# Mutating a minibinder against UDP-N-acetylglucosamine 2-epimerase

The target is UDP-N-acetylglucosamine 2-epimerase from Chlorobiaceae.

Target sequence: MKKLLLAAGGQPGALLLAPLYKALKKKGAYQPIVMLATPVCAEPISRDLAASFGIGEASHTITLPKGTPVEQLAVAMTAMEKIMLSEKPDLVLVCGCDNAAFGAAVTAAKLGLPVAAVDAGLRSYERSDADEVNRVVIDAMSDLHFVSEHSGEYNLINEGVADEKVFFAGNLLIDSLVGLMEEANNSDAAAVPEVKPKKYALVLLNPAGRFSEKEPLEMIHRLLKEISGKITVVMPLVAGLDALLQQHGMGDAFSETENVKMIQPPAHAALLKLLRDSLLLLTDIEEMQSEATVMNVPCLTIMESSARPATIEIGTNALVSLDEEEIRSRIHDILHPGTHQHITSRSKIPEKWDGAAAGRIIAVLDRVL

Starting binder sequence: GELKEVTVDGKNYRYIVEQLPSDDPNRVKYQVYQYDEDGNSSSYEVSMAKEDEKYLDKYLVIVINILVRDLQ

Computed backbone of the complex, before any changes:
């Protein structure tokens, strides 16, 4: 039985890993081993990482110390090398594009182990983006590339990856979405707080990104206060956000604003239900855009570029600048779709975003391993 | 076709599919007829790559989940 080491760092990578792990366990033809490497200061959008993803306990967990990205990578790669030498996997599958995925890909390559990139070929073409650096390196180290959208195929082939190494499998985030929503529908685990469907906006802010400084925080606070007069705002305290607000003397700014509901990060299934039932998502975090597309939820992403153009070109995602008037105008258009009511504008679902990406990946592995 | 069920948020929905002609030999097309517990019905087309036809029911669970929430 061939041994497959599945590697992820943060929550986005774990969401790719989980449905693949479950499908591998169900089939029983391979021995899947889970290795998670998370920074001490990781800032997930939902709580209970392993429980939320339904993978149980990871076989190996690496806690990355505080430090520079290089210091964290050195610790991670040393630990990953020990794990890879001990487990002797036949293939290392790296999930996502964070530093843990990067470290796993490079470590496996240095040890002469075959590497598969899961969710490969995504490009924002922003060279200053650390995730972009990681994506390029991971893809260069990989022997198999599982892509979630046609742009990934195009990017990899244009960069010289052999066509026979590139496999359009679909989007594992949607496999996770389907699995978690089915589980939630069969339990009472989901509601936080009790809000009415399509009567609120969901807001996810990155405390380490565009809103780490006081001026952007004050701008978004003014905007959300204004909008909260028209619609409820639900705002999970993404890990680190509470501390950031305290640091800037804004500890009570959002919580004291009428109709802004600050909540603790929910379990991931509950977060997905909050997204599903929201009127819109406003965020500067590059997460949930695939799910929003499939759920037909408008998503305003405060970013200059996206590595997932299918969410924009086919789906419900739109990029907006960090500009109070532009954001206000775009929210207004969503809340007031005009005299013709935009009831027929369903998002199209990108090809192969159907909950079957894990099955397609395993079918490729059956053929090549 | 065969009557199938899906549960969304504690409510049951039923659907039947009928295959339609496709102009693209590499794709299949279906008419979907969907019913809720209150007797309301809707119908719509879906298409997919022929190689993915075995995943039709997984795909329809996603589609029905969306349509129930947004586009009745």
């Amino acid at each position: 039985m061939k041994k497959l080491l599945l590697a992820a760092g943060g929550q986005p990578g774990a969401l790719l890993l989980a449905p693949l792990y479950k499908a591998l366990k169900k089939k029983g033809a391979y021995q899947p081993i889970v290795m998670l490497a998370t920074p001490v200061c990781a800032e997930p959008i939902s709580r209970d990482l392993a429980a939320s993803f339904g993978i149980g306990e990871a076989s190996h967990t690496i806690t990355l110390p505080k430090g520079t990205p290089v210091e964290q990578l050195a610790v991670a790669m040393t630990a990953m090398e020990k794990i890879m030498l001990s487990e002797k996997p036949d293939l290392v599958l790296v999930c996502g594009c964070d530093n843990a995925a990067f470290g796993a890909a490079v470590t496996a390559a240095k040890l002469g182990l075959p590497v598969a990139a899961v969710d490969a070929g995504l490009r924002s073409y922003e060279r200053s983006d650390a995730d972009e650096v990681n994506r390029v390196v991971i893809d260069a180290m990989s022997d198999l590339h599982f892509v979630s959208e046609h742009s990934g195929e195009y990017n990899l082939i244009n960069e010289g990856v052999a066509d026979e190494k590139v496999f359009f499998a679909g989007n594992l985030l949607i496999d996770s979405l389907v699995g978690l929503m089915e589980e939630a529908n069969n339990s009472d685990a989901a509601a936080v707080p009790e809000v009415k469907p399509k009567k609120y906006a969901l807001v996810l802010l990155n405390p380490a990104g565009r809103f780490s400084e006081k001026e952007p925080l004050e701008m978004i606070h003014r905007l959300l206060k204004e909008i909260s007069g028209k619609i409820t705002v639900v705002m999970p305290l993404v890990a680190g956000l509470d501390a950031l607000l305290q640091q800037h003397g804004m500890g009570d700014a959002f919580s004291e604003t009428e109709n802004v509901k600050m909540i603790q990060p929910p379990a991931h299934a509950a977060l997905l239900k909050l997204l599903r039932d929201s009127l819109l998502l406003l965020t500067d975090i590059e997460e949930m855009q695939s799910e929003a597309t499939v759920m037909n939820v408008p998503c305003l992403t405060i970013m200059e570029s996206s590595a997932r153009p299918a969410t924009i070109e086919i789906g419900t995602n739109a990029l907006v600048s960090l500009d109070e008037e532009e954001i206000r105008s775009r929210i207004h258009d969503i809340l007031h779709p005009g005299t013709h009511q935009h009831i027929t504008s369903r998002s199209k679902i990108p090809e192969k975003w159907d909950g079957a990406a894990a099955g397609r990946i395993i079918a490729v592995l059956d053929r090549v391993l | 076709g065969e009557l199938k069920e899906v549960t969304v948020d504690g409510k049951n929905y039923r659907y039947i599919v009928e295959q339609l002609p496709s102009d693209d030999p590499n794709r299949v097309k279906y008419q979907v007829y969907q019913y809720d517990e209150d007797g309301n019905s809707s119908s719509y087309e879906v298409s997919m790559a022929k190689e993915d036809e075995k995943y039709l029911d997984k795909y329809l669970v996603i589609v029905i989940n969306i349509l129930v929430r947004d586009l009745q």

All structures and outcomes here are computed predictions, and real binding may differ.

## Mutant 1: valine 61 to phenylalanine, aspartate 70 to glutamate

What does lengthening these side chains on the binder's helix do?

Result: A large predicted gain makes this the baseline. Val61 has no stable contact, whereas Phe61 lies against target Val178, Met181 and Glu182, plausibly burying their nonpolar surfaces. Asp70 only grazes the target, while Glu70 hydrogen-bonds to its Asn296. Binder Ile62 also reaches target Val294. Either mutation could be responsible.

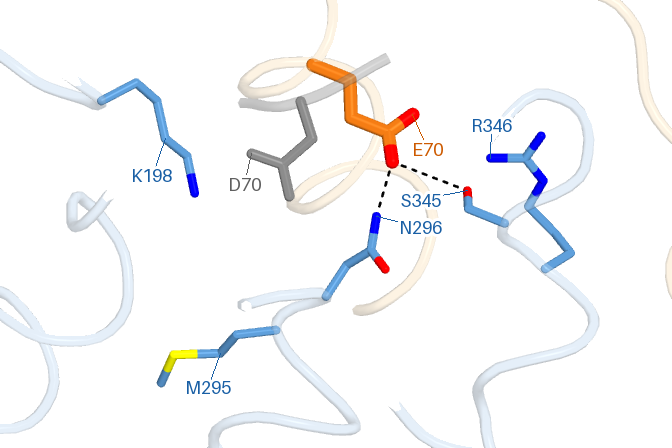
Aspartate 70 to glutamate near target Lys198 and Asn296, with the old side chain gray, the new one orange and target residues blue. The close-ups each come from a single predicted structure, whose polar contacts are dashed; the text goes by what most predictions agree on, which may be fewer bonds.

## Mutant 2: aspartate 9 to serine, aspartate 52 to glutamate, lysine 58 to arginine

How do two loop mutations and one helix mutation fare together?

Result: The predicted loss is large, with no reliable pose. In the baseline, Asp9 forms a salt bridge with target Arg276, Asp52 bridges to target Lys352 and Arg360, and Lys58 makes only glancing contact. Removing one charge and repositioning another may break those bridges.

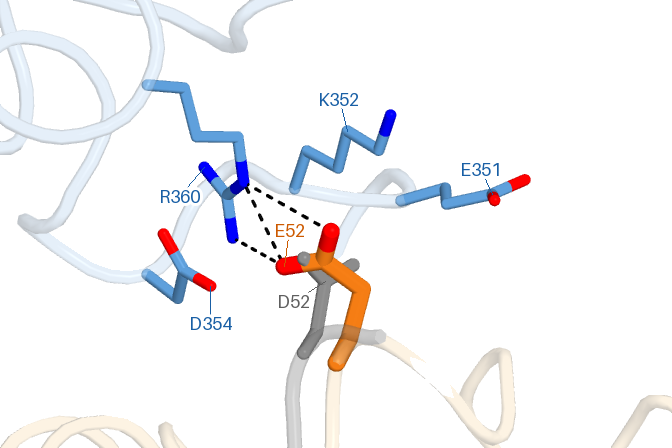
Aspartate 52 to glutamate beside target Lys352 and Arg360.

## Mutant 3: aspartate 9 to tyrosine, arginine 69 to aspartate, glutamate 70 to threonine

What follows from altering the charges in an early loop and late in the helix?

Result: This mutant is predicted to bind more weakly. Tyr9 trades its salt bridge for packing against target Met181 and Arg276 and a backbone hydrogen bond to Asn185. Position 69 loses its contacts with target Arg276 and Asp277, and position 70 its bond to Asn296. These losses apparently outweigh the new packing.

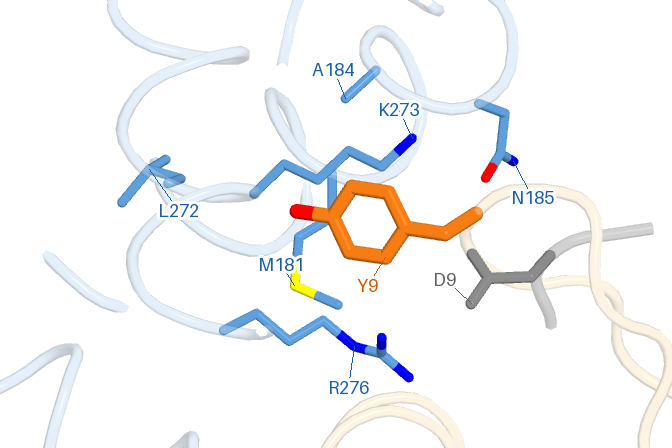
Aspartate 9 to tyrosine near target Met181, Asn185 and Arg276.

## Mutant 4: glutamine 72 to leucine

Does a nonpolar residue at the binder's tail matter?

Result: It brings a predicted loss. Neither side chain holds a lasting contact with the target, so the contacts offer no explanation.

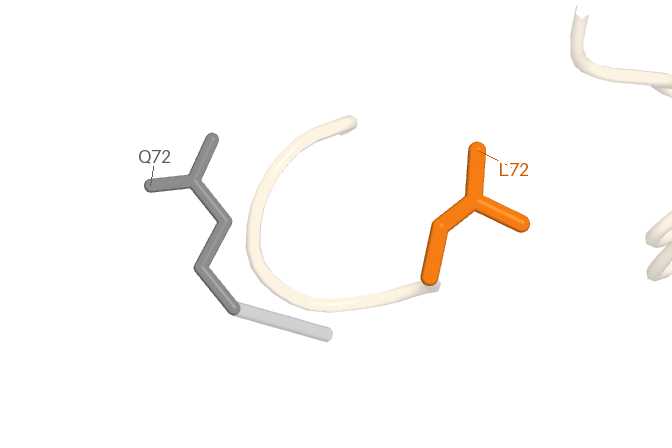
Glutamine 72 to leucine, with the old binder overlaid on the new pose and no target residue near enough to draw.

## Mutant 5: glutamate 51 to phenylalanine, tyrosine 55 to tryptophan

How does the loop before the helix respond to bulky rings?

Result: Predicted binding weakens sharply, and the pose becomes uncertain. Phenylalanine cannot replace Glu51's salt bridge to target Lys352. Tryptophan may also fit poorly where Tyr55 rests against target Ala356 and Arg360.

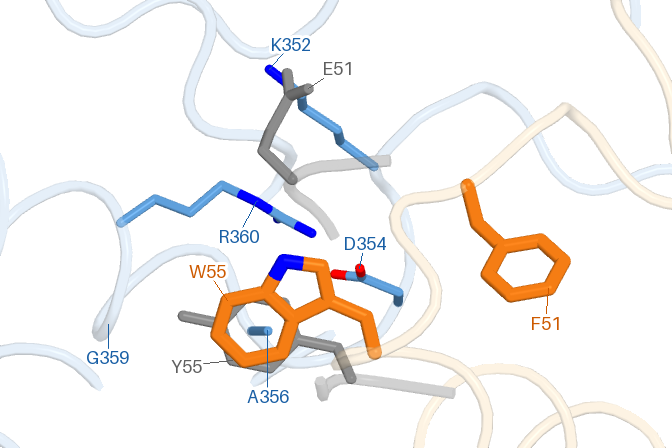
Tyrosine 55 to tryptophan and glutamate 51 to phenylalanine near target Lys352, Ala356 and Arg360.

## Mutant 6: aspartate 52 to glutamine

What happens with a neutral amide in this loop?

Result: This mutation alone causes a large predicted loss and leaves no dependable pose. Asp52 lies near the target's acidic Glu351 and Asp354, but its bridges to Lys352 and Arg360 seem to outweigh any repulsion. Glutamine is both uncharged and longer, so either property could matter.

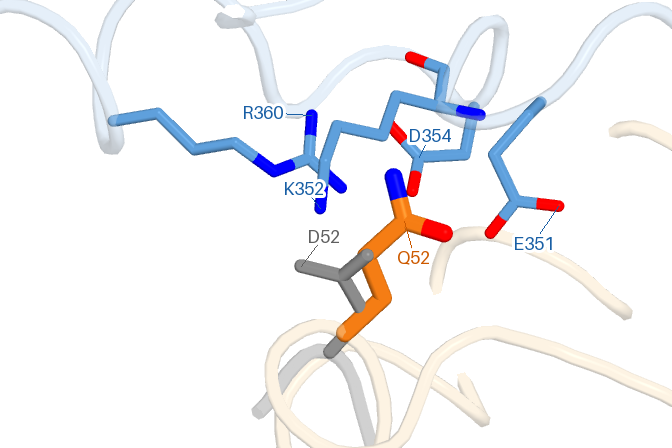
Aspartate 52 to glutamine, overlaid on the baseline pose beside target Lys352, Asp354 and Arg360.

## Mutant 7: aspartate 9 to glutamate, arginine 27 to glutamate, valine 63 to alanine

What comes of mutating a loop, the third strand and the helix at once?

Result: The mutant is predicted to bind far more weakly, without a credible pose. Arg27 pairs with target Glu351, which glutamate would probably repel. Alanine may also forfeit Val63's packing against target Arg346, and Glu9 may shift the bridge to Arg276.

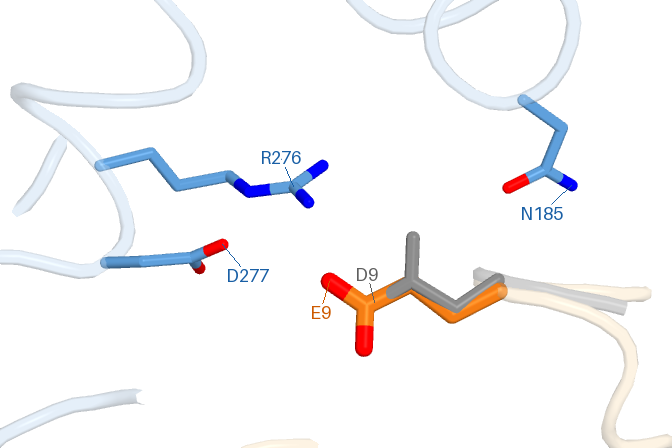
Aspartate 9 to glutamate, overlaid on the baseline pose near target Arg276 and Asp277.

## Mutant 8: aspartate 9 to glutamate, tyrosine 55 to arginine

How do these charged replacements in separate loops compare with the baseline?

Result: A large predicted loss follows, and no convincing pose emerges. Arginine would put a positive charge where Tyr55 meets target Arg360, possibly causing repulsion. Glu9 keeps the charge that pairs with target Arg276, but its extra length could contribute.

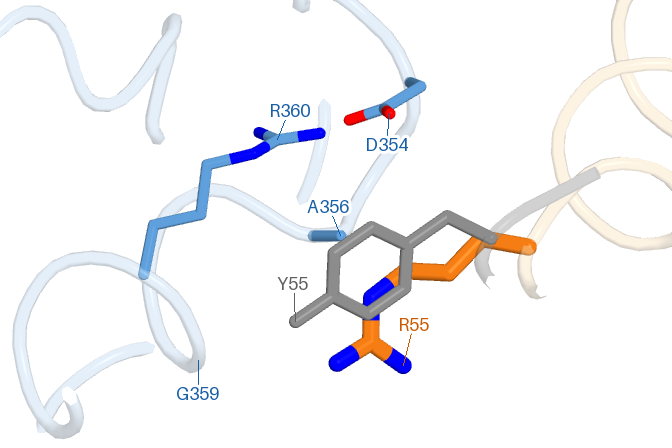
Tyrosine 55 to arginine near target Ala356 and Arg360.

## Mutant 9: tyrosine 44 to tryptophan, aspartate 52 to asparagine, isoleucine 66 to valine

What do conservative swaps in the fourth strand, a loop and the helix yield?

Result: They yield a large predicted loss, with the binder's placement unresolved. Asparagine keeps Asp52's size but lacks the charge for its salt bridges, a likely cause. Valine may also loosen Ile66's packing against target Met295 and Asn296, while Tyr44 only brushes target Arg346.

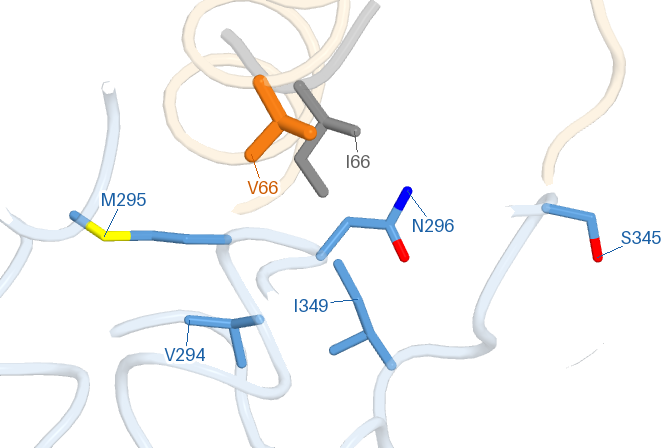
Isoleucine 66 to valine near target Met295, Asn296 and Ile349.

## Mutant 10: aspartate 52 to asparagine, tyrosine 55 to asparagine

What is the effect of two asparagines in the loop before the helix?

Result: Binding is predicted to be much weaker, again without a trustworthy pose. The mutations remove both the charge facing target Lys352 and Arg360 and the ring against Ala356 and Arg360. This mutant alone cannot separate their effects.

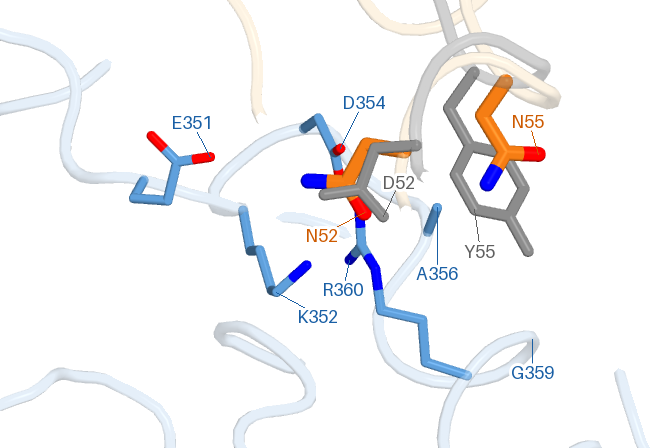
Aspartate 52 and tyrosine 55 to asparagine, overlaid on the baseline pose near target Lys352, Ala356 and Arg360.

## Mutant 11: tyrosine 55 to asparagine, asparagine 65 to glutamine, glutamine 72 to leucine

How does this combination across loop, helix and tail perform?

Result: It is predicted to bind more tightly and becomes the baseline. Asn55 keeps contact with target Ala356 but releases Arg360. Like Asn65, Gln65 touches target Met181, but the longer side chain also reaches Met295 and hydrogen-bonds to Asn185 and Arg276. Leu72 now meets target Pro197, and binder Asp9 and Gly10 gain backbone bonds to Asn185.

Gln65 is a plausible contributor, since Leu72 alone gives a predicted loss, but it is never isolated. Tolerance of Asn55 here points to Asn52 as the problem in mutant 10.

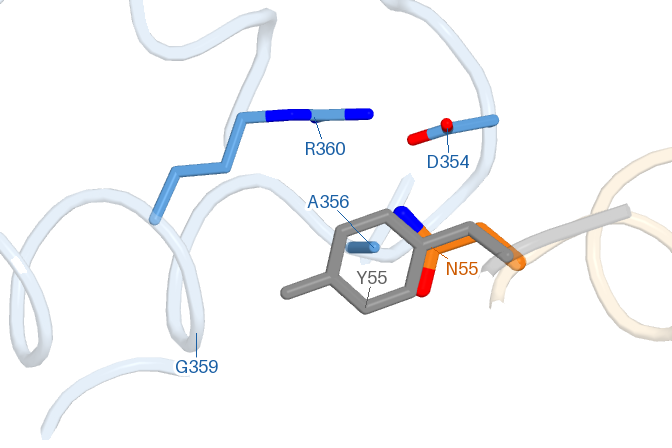
Tyrosine 55 to asparagine near target Ala356 and Arg360.

## Mutant 12: threonine 7 to serine, aspartate 52 to tryptophan

What about a smaller residue in the first strand and a larger one in the loop?

Result: The predicted loss is large, and the pose is in doubt. Thr7 merely skims target Asn185 and Asn186, so suspicion falls on tryptophan, which cannot form Asp52's salt bridges.

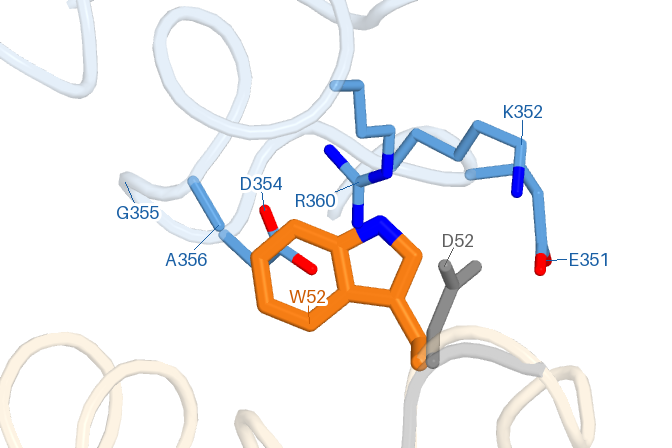
Aspartate 52 to tryptophan, overlaid on the baseline pose near target Lys352 and Arg360.

## Mutant 13: aspartate 52 to tyrosine, glutamine 65 to glutamate

What happens when a negative charge leaves the loop and another appears on the helix?

Result: Predicted binding falls steeply, with no settled pose. Glu65 could in principle pair with target Arg276, Gln65's hydrogen-bond partner, but any benefit apparently fails to offset losing Asp52's bridges.

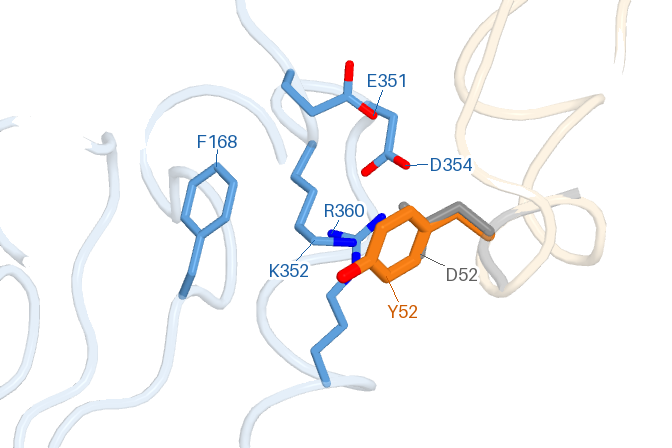
Aspartate 52 to tyrosine, overlaid on the baseline pose near target Phe168, Lys352 and Arg360.

## Mutant 14: aspartate 9 to glutamate, alanine 49 to proline, aspartate 52 to proline

How does the binder take prolines in its fourth strand and the following loop, plus a longer acid?

Result: There is a large predicted loss and no reliable placement. Proline lacks a backbone NH, so it may break Ala49's backbone hydrogen bond to target Glu351, and it removes Asp52's charge. Glu9 could also disturb Asp9's bridges to target Lys273 and Arg276.

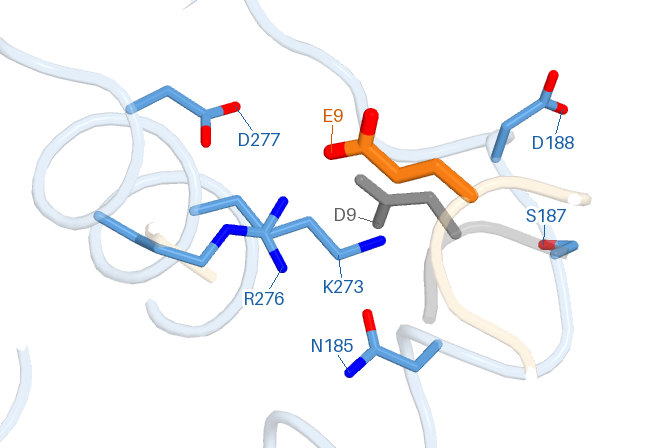
Aspartate 9 to glutamate, overlaid on the baseline pose near target Asn185, Lys273 and Arg276.

## Mutant 15: isoleucine 66 to arginine

What does a charged side chain do at this nonpolar helix position?

Result: A large predicted gain makes this the new baseline. Arg66 retains Ile66's packing against target Met295 and Asn296 and adds Ile349. It hydrogen-bonds to Asn296, Ser347 and the backbones of Thr293, Val294 and Ser347. Its long stem probably stands in for isoleucine while its tip donates hydrogen bonds to backbone carbonyls.

Elsewhere, binder Tyr44 gains packing and a hydrogen bond with target Ile349. Binder Asp9 settles against target Lys273, though it and Gly10 lose their backbone bonds to Asn185.

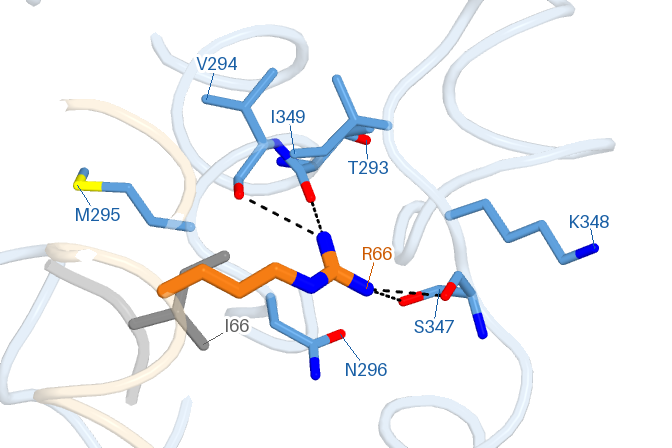
Isoleucine 66 to arginine among target Thr293, Val294, Met295, Asn296, Ser347 and Ile349.

## The resulting design

Mutant 15 is the best overall, carrying Asn55, Phe61, Gln65, Arg66, Glu70 and Leu72. It has a confidently modelled interface and is predicted to bind far more tightly than the starting binder.

Final binder sequence: GELKEVTVDGKNYRYIVEQLPSDDPNRVKYQVYQYDEDGNSSSYEVSMAKEDEKNLDKYLFIVIQRLVRELL

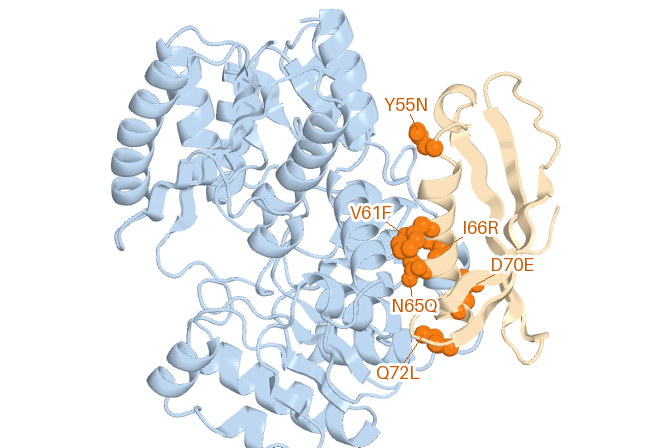
The final complex, with the target pale blue, the binder pale orange and side chains that differ from the start as orange spheres.

## What this target wants from a binder

The predictions favor a helix combining nonpolar packing with long hydrogen-bonding side chains. Binder Phe61 and Ile62 cover the patch around target Val178, Tyr59 lies against target Ile349 and Asp354, and Gln65 reaches target Met181 and Arg276. Arginine at 66, facing the target backbone around Val294 and Ser347, is the only mutation with a predicted gain on its own. Binder Arg69 adds hydrogen bonds to the backbone near target Arg276 and Asn296.

Around the helix, the predictions favor complementary charges: Asp52 facing target Lys352 and Arg360, Glu51 facing Lys352, Asp9 facing Lys273 and Arg276, and Arg27 facing Glu351.

Above all, they argue against replacing Asp52: every mutant that does so shows a large predicted loss, even with glutamate. Reversing the charge at 27 or 69, replacing Asp9 or Glu51, and putting tryptophan or arginine at 55 also look unfavorable, though each is tested only alongside other mutations.